# A helical minibinder against an HxlR-type helix-turn-helix protein

The target is an HTH hxlR-type domain-containing protein from Bacillales.

Target sequence: MNPQLCRVDDALQILVGKWKPIILLHLLEEDTLRFSELKRLIPGITQKMLTNQLRDLEEEDIIERVVYPVVPPKVEYSITEYGRTLHPILDAMHAWGTNHLQRKEAKHK

Starting binder sequence: SEYELSPEEEYEFDAYVDLNYEKSQRFYRRFREMAKERGISDEKADEAFIDLEKLMFRLDLLEEELSEEIYRLMDKALDEALAQ

A model of the two together, with the target as the first chain:
């Protein structure tokens, strides 16, 4: 890979921070979730933060927002086929992070 | 219109409705009874309830019960629906 042609920073802009990876992992596991379900599954996230993260992910076509024609309105969030292509990347990041943490703990012993 | 939400408000409104969904369902059932008593069609009643929810969202109303204030807002929404 030519470092000057590397688009890793474009991928990082989607995945940076602790909320978007966590949201995507829950959607990968559960397939379809409502706002309140996501908020309950992610301790410490605020309503405003979750709203902003979901908007960003939808704008990038990584998730979809489905509004059902019922009253009161029902809205669900699902990962898109495009968003599912992030799954191997998230798995690799988790595996590397796990190994890195173990390495750090061994150095402290 | 007075009930039109900005794109940002639409995401926030969706969160508001979902976080309060059981309350919204209780309010909706009572609102539909009131609409039926007035002879308002199901379609008009549904549109009026969505507008009422947007108003409650903008007023940041967190009431869990059918208070006198909620009934006044429901009456206003139904009066507006009859005027259409």
């Amino acid at each position: 890979m030519n470092p000057q042609l590397c688009r890793v920073d474009d991928a990082l802009q989607i995945l940076v921070g602790k909320w978007k990876p966590i949201i995507l992992l829950h959607l990968l596991e559960e397939d379809t979730l409502r706002f309140s379900e996501l908020k309950r599954l992610i301790p410490g996230i605020t309503q405003k933060m979750l709203t902003n993260q979901l908007r960003d992910l939808e704008e990038e076509d990584i998730i979809e927002r489905v509004v059902y024609p019922v009253v009161p309105p029902k809205v669900e969030y699902s990962i898109t086929e495009y968003g599912r292509t992030l799954h191997p990347i998230l798995d690799a990041m988790h595996a590397w992070g796990t190994n890195h943490l173990q390495r750090k703990e061994a150095k402290h012993k | 219109s007075e009930y039109e939400l900005s794109p940002e408000e639409e995401y926030e409104f969706d969160a508001y409705v979902d976080l309060n969904y059981e309350k919204s369902q209780r309010f909706y059932r009572r609102f539909r009874e009131m609409a039926k008593e007035r002879g308002i069609s199901d379609e008009k009643a549904d549109e009026a309830f969505i507008d009422l929810e947007k108003l409650m969202f903008r007023l940041d109303l967190l009431e869990e019960e059918l208070s006198e204030e909620i009934y006044r807002l429901m009456d206003k929404a139904l009066d507006e629906a009859l005027a259409q």

All structures and changes in binding described here are computed predictions, and none has been confirmed by measurement.

## The target's Val71 loop

Once the binder's phenylalanine 49 is changed to leucine and isoleucine 50 to lysine, predicted binding weakens, so the starting design remains the template, the best design so far. Both original side chains reach from helix 2 to the target's Val71, and Phe49 also covers Pro72. Leu49 only grazes Val71, Lys50 finds no steady partner, and the binder's Tyr21 loses its hydrogen bond to the Pro72 backbone. This exposed, nonpolar loop probably prefers broad hydrophobic cover.

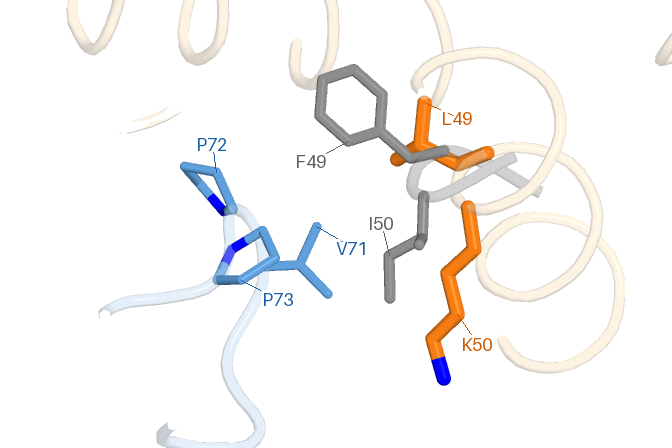
Phenylalanine 49 to leucine and isoleucine 50 to lysine beside the target's Val71, Pro72 and Pro73, with old side chains gray, new ones orange and target residues blue. Each close-up shows one of several predicted models, with close polar atoms joined by dashes; only those that persist from model to model count as bonds in the text.

Changing glutamate 10 to arginine and phenylalanine 49 to methionine leaves the binder far weaker in prediction. The variant has no reliable bound structure, so any explanation is tentative. Arg10 brings positive charge to a site that brushed the target's Arg65, while Met49 replaces a rigid ring with a flexible chain.

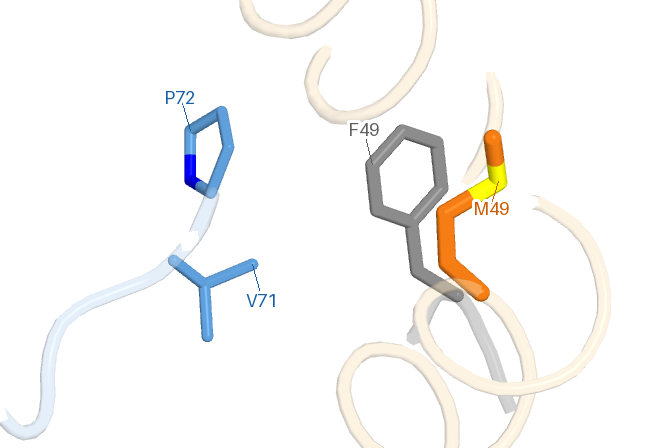
Phenylalanine 49 to methionine beside the target's Val71 and Pro72.

## Helix 1 and the surface around the target's Arg65

After alanine 15 to aspartate and serine 24 to alanine, the binder shows a predicted gain in affinity, and this variant becomes the template. Ala15 merely rested against the target's Phe35 and Gln47. Asp15 keeps the Phe35 contact, hydrogen-bonds to Thr51 and Tyr77, and forms a salt bridge with Arg65, which the binder's Asp14 gives up. Ala24 touches the target's Pro72 as serine did. Pairing a carboxylate with these hydroxyl groups is a plausible source of the gain, although alanine also favors a helix.

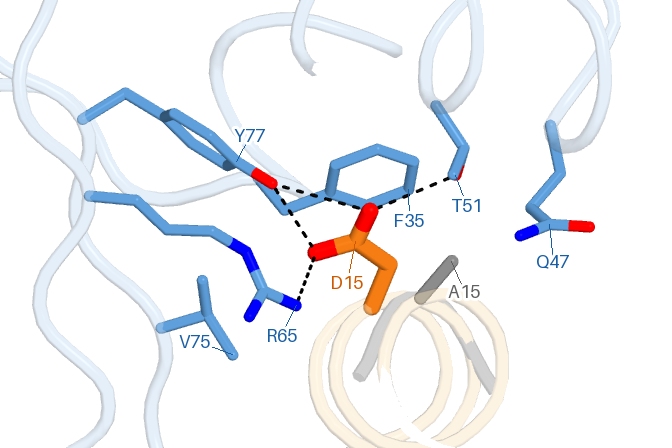
Alanine 15 to aspartate among the target's Phe35, Thr51, Arg65 and Tyr77.

For aspartate 14 to leucine with alanine 77 to methionine, the prediction is an improvement, and both edits enter the template. Asp14, now without its salt bridge, touched only the target's Val67. Leu14 spreads across Arg65, Val67 and Pro73, suggesting that this mostly nonpolar patch suits a hydrocarbon better than an unpaired charge. The binder's Phe49 and Ile50 also gain contacts with the target's Pro72 and Pro73. Position 77, on helix 3, makes no lasting contact before or after.

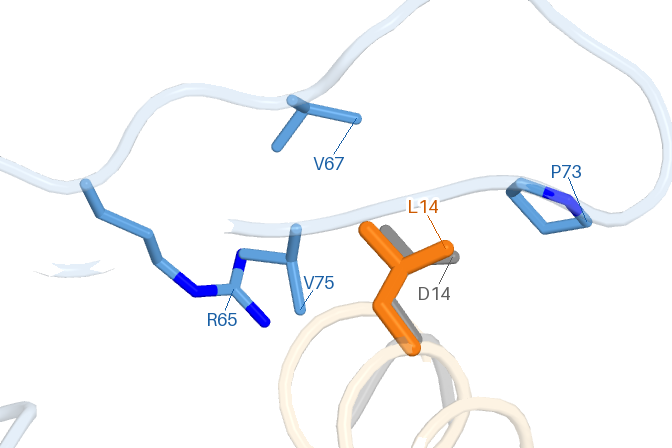
Aspartate 14 to leucine near the target's Arg65, Val67 and Pro73.

Once tyrosine 11 becomes glutamine and alanine 24 becomes isoleucine, the binder is expected to bind less tightly than the template. Tyr11 lay against the target's Thr51, Arg55 and Arg65 and hydrogen-bonded to Glu58. Gln11 keeps the packing partners but bonds to Arg55 instead, and the binder's Asp15 loses its salt bridge. Ile24 finds nothing beyond the target's Pro72. The ring's breadth and reach may be what is missed.

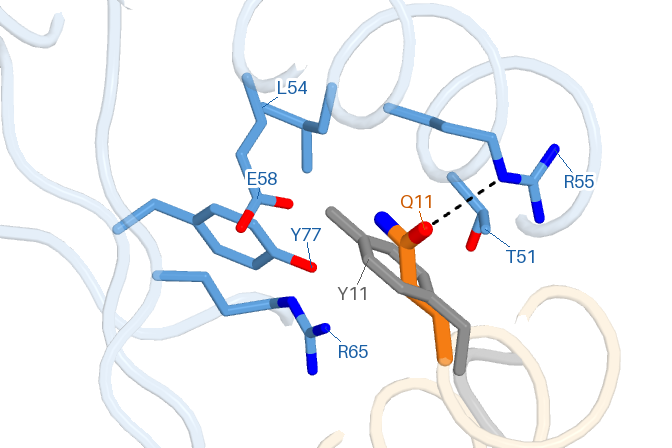
Tyrosine 11 to glutamine near the target's Thr51, Arg55, Glu58 and Arg65.

Changing glutamate 12 to lysine and aspartate 15 to histidine leaves an about equally good binder in prediction, and the template is retained. Lys12 drops glutamate's contact with the target's Lys48. His15 gives up the Arg65 salt bridge but still hydrogen-bonds to Thr51 and Tyr77 and now packs against them too. Satisfying those hydroxyls may matter more than carrying a charge.

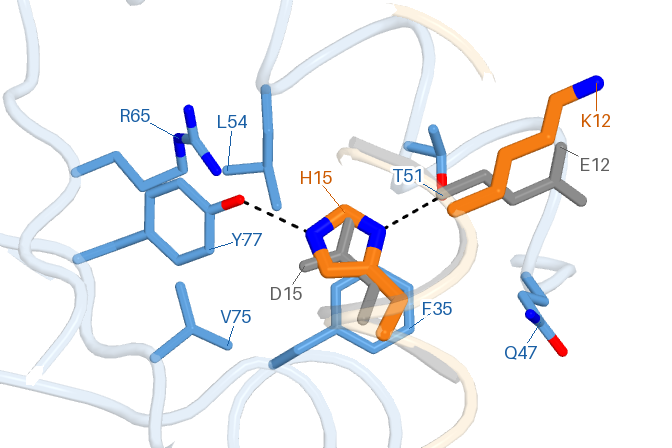
Aspartate 15 to histidine and glutamate 12 to lysine, with the target's Phe35, Thr51, Arg65 and Tyr77.

## Side chains around the target's Pro72 and Pro73

After glutamate 12 to lysine, leucine 14 to glycine and tyrosine 21 to lysine, the binder shows a large predicted loss in affinity. No dependable complex emerges. Lys12 was tolerated in the previous variant, so suspicion falls on the other edits. Glycine removes the side chain covering the target's Val67 and Pro73 and tends to loosen helices, while lysine replaces a ring that lay on Pro72 and Lys74.

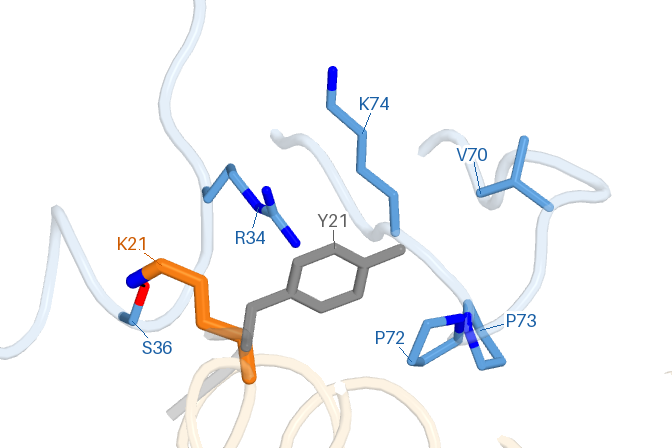
Tyrosine 21 to lysine near the target's Pro72, Pro73 and Lys74.

For alanine 24 to proline with aspartate 46 to glutamate, the prediction is a steep regression from the template. The edited residues keep their target partners, Pro72 and Val71 respectively, but the binder's Tyr21 loses its hold on the Pro72 backbone and Lys74, and its Tyr28 leaves Pro72. Proline cannot donate a backbone hydrogen bond, so it may distort helix 1 and displace these neighbors.

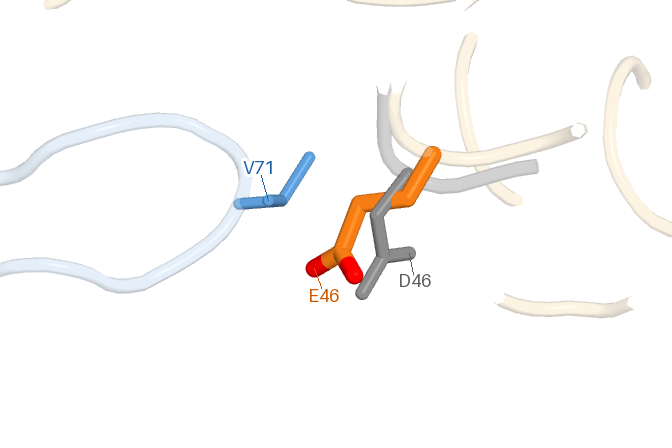
Aspartate 46 to glutamate beside the target's Val71.

Once leucine 14 becomes glutamine and tyrosine 21 becomes isoleucine, modelled binding is weaker than the template's. Gln14 hydrogen-bonds to the target's Arg65 and still touches Val67, but leaves Pro73. Ile21 keeps a contact with Pro72 but misses Lys74 and has no hydroxyl to offer the loop's backbone. The new polar bond apparently does not repay these losses.

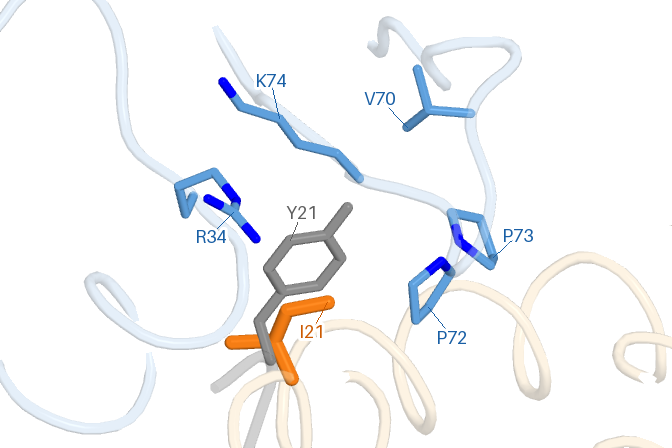
Tyrosine 21 to isoleucine near the target's Pro72 and Lys74.

## The middle of helix 1 and its surroundings

Changing glutamate 12 to aspartate, aspartate 15 to glutamate and valine 17 to phenylalanine leaves the binder much weaker in prediction. Its placement on the target is too uncertain to read contacts from. The edits alter the reach of the acids facing the target's Lys48 and Arg65 and put a large ring where valine met Pro73. Crowding is possible, but no single edit can be blamed.

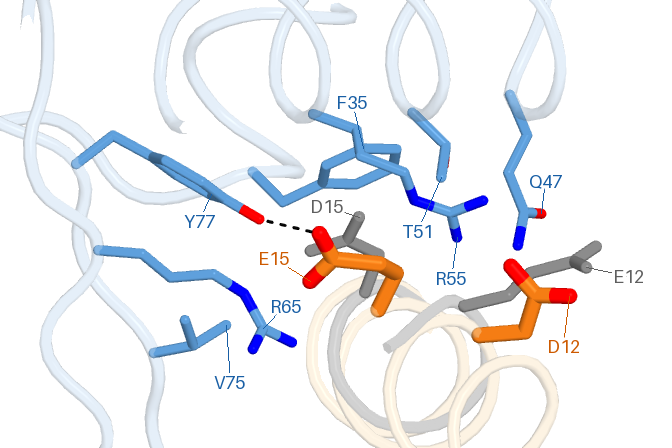
Aspartate 15 to glutamate and glutamate 12 to aspartate, with the target's Thr51, Arg55, Arg65 and Tyr77.

After tyrosine 16 to alanine, phenylalanine 27 to lysine and isoleucine 40 to leucine, computed affinity rises, and all three edits pass into the template. Position 16 only skims the target's Gln47 either way, and positions 27 in helix 1 and 40 in a loop have no steady target partner. The binder's Asp18 regains a hydrogen bond to the target's Val75 backbone, but so it did in some weaker variants, and the contacts do not explain the gain.

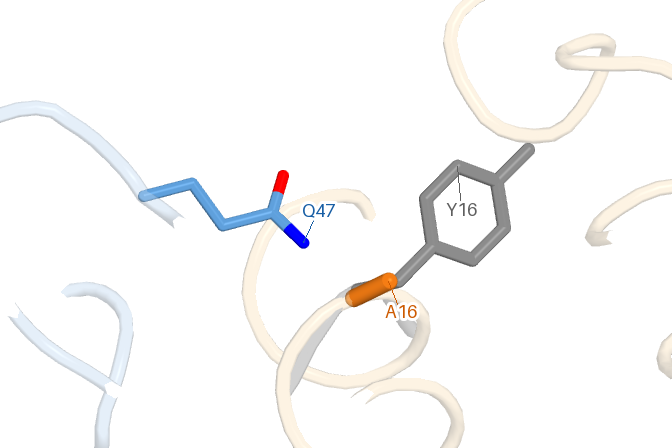
Tyrosine 16 to alanine beside the target's Gln47.

For tyrosine 11 to glutamate, aspartate 15 to leucine and aspartate 18 to tyrosine together, the prediction is a large step back. Glu11 trades the ring's contacts for a salt bridge to the target's Arg55. Leu15 packs against Leu50, Thr51, Leu54 and Tyr77 but cannot bond to their hydroxyl groups where present. Asp18 paired with the target's Arg34 and hydrogen-bonded to Ser36 and the backbone of Phe35, Ser36 and Val75; of these bonds, Tyr18 keeps only the one to Phe35. Added bulk seems a poor substitute for this polar network.

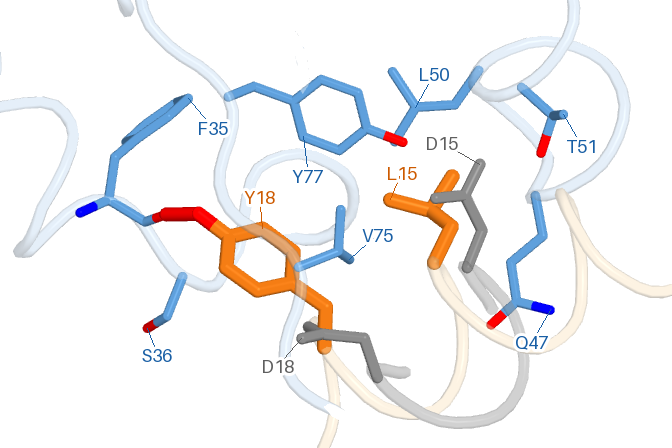
Aspartate 18 to tyrosine and aspartate 15 to leucine among the target's Phe35, Ser36, Thr51, Val75 and Tyr77.

Once aspartate 18 becomes serine and glutamine 25 becomes tyrosine, the binder is predicted to hold less tightly than the template. Short, neutral Ser18 retains only the hydrogen bond to the target's Val75 backbone, losing Arg34, Phe35 and Ser36. Tyr25, though larger than glutamine, hardly reaches Pro72. The missing carboxylate is the likelier cause.

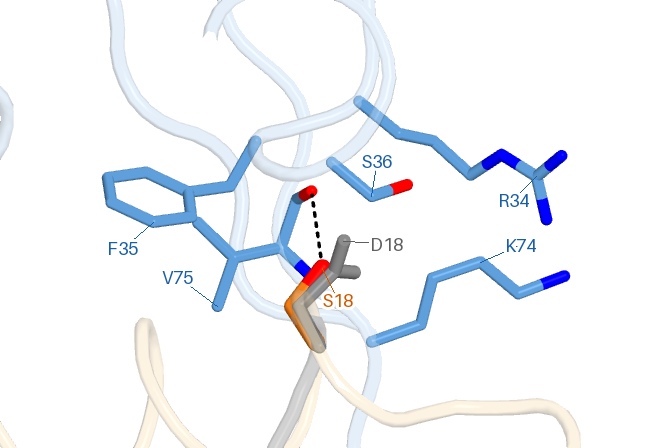
Aspartate 18 to serine near the target's Arg34, Phe35, Ser36 and Val75.

## Around the target's Val75 and Tyr77

Changing leucine 14 to valine and glutamate 53 to leucine leaves a stronger binder in prediction, and this variant becomes the template. Val14 keeps the target's Val67 and exchanges Pro73 for Val75. On helix 2, Glu53 only skirted the target's prolines, whereas Leu53 settles on Pro72 as the binder's Phe49 withdraws from it. Both edits match nonpolar side chains to nonpolar surface, and either could contribute.

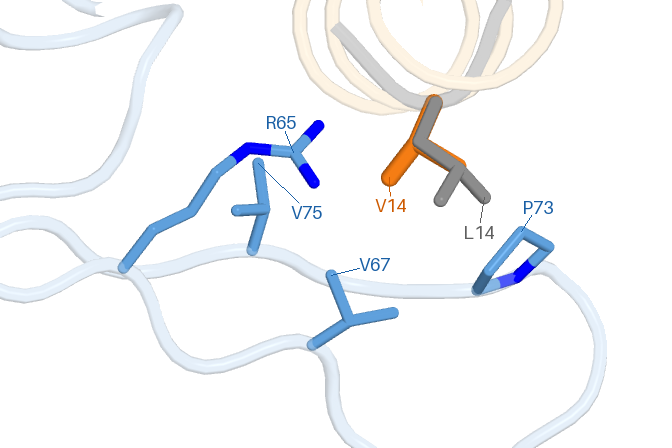
Leucine 14 to valine near the target's Val67, Pro73 and Val75.

After aspartate 15 to glutamate, aspartate 46 to glutamate and phenylalanine 49 to asparagine, predicted affinity falls far below the template's. Both lengthened acids keep their target partners, but polar Asn49 abandons Val71, and the binder's Asp18 loses its bond to the target's Phe35 backbone. Uncovering Val71 probably contributes, consistent with the earlier variants lacking Phe49.

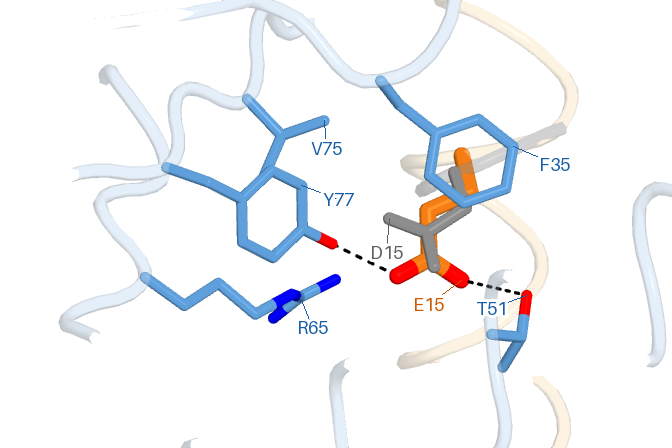
Aspartate 15 to glutamate among the target's Phe35, Thr51, Arg65 and Tyr77.

For aspartate 15 to glutamate with aspartate 18 to glutamate, the prediction is a severe regression. Both salt bridges survive, but Glu18 no longer bonds to the backbone of the target's Phe35 and Ser36. The binder's Glu8 also loses a backbone hydrogen bond to the target's Arg55. Charge is conserved, so the extra length likely spoils a close fit.

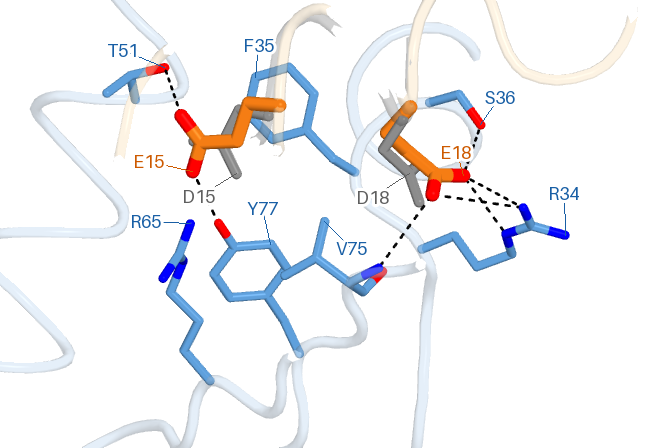
Aspartates 18 and 15 to glutamate near the target's Arg34, Phe35, Ser36, Arg65 and Tyr77.

Once aspartate 15 becomes glutamate and glutamine 25 becomes arginine, computed binding is weaker than the template's. Glu15 preserves aspartate's polar contacts and Arg25 still touches the target's Pro72, yet the binder's Glu8 and Asp18 lose hydrogen bonds to Arg55 and Val75 respectively. Every variant with Glu15 fares worse, hinting that it nudges helix 1 out of place, though the edit is never tested alone.

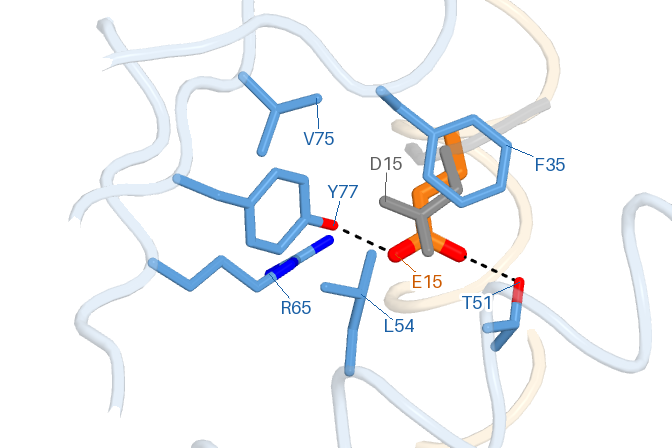
Aspartate 15 to glutamate beside the target's Phe35, Thr51, Arg65 and Tyr77.

## The interface as a whole

The best design is the template that acquired Val14 and Leu53, which also carries Asp15, Ala16, Ala24, Lys27, Leu40 and Met77. It is predicted to bind far better than the starting design, with a confidently modelled interface.

Its sequence is: SEYELSPEEEYEFVDAVDLNYEKAQRKYRRFREMAKERGLSDEKADEAFIDLLKLMFRLDLLEEELSEEIYRLMDKMLDEALAQ

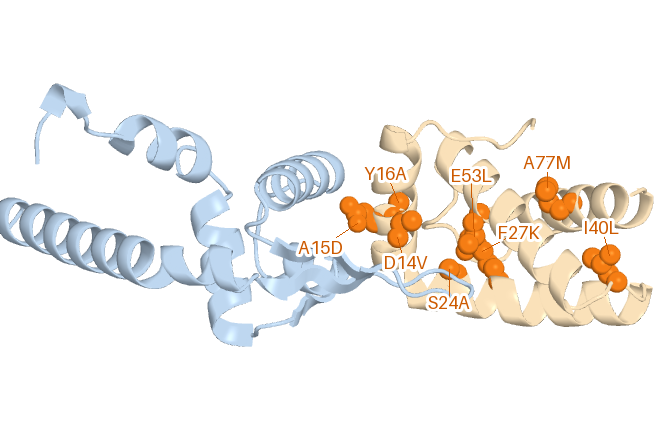
The final complex, with the target pale blue, the binder pale orange and side chains that differ from the start as orange spheres.

The predictions favor a compact polar center on helix 1. Position 18 suits aspartate, which engages the target's Arg34, Ser36 and nearby backbone. Position 15 suits a hydrogen-bonding partner for the target's Thr51 and Tyr77: aspartate also pairs with Arg65, and histidine appears a workable alternative.

Around this center they favor aromatic and nonpolar cover. The binder's Tyr11 spans the target's Arg55, Glu58 and Arg65, and valine or leucine at 14 covers Val67. The binder's Tyr21, Ala24, Tyr28, Phe49, Ile50 and Leu53 enclose the target's Val71–Pro72 loop.

They disfavor lengthening either central aspartate, replacing Tyr11, Tyr21 or Phe49, putting polar residues against the target's valines, and placing glycine or proline within helix 1. Because every variant combines edits, these preferences are inferred from patterns and not from isolated changes.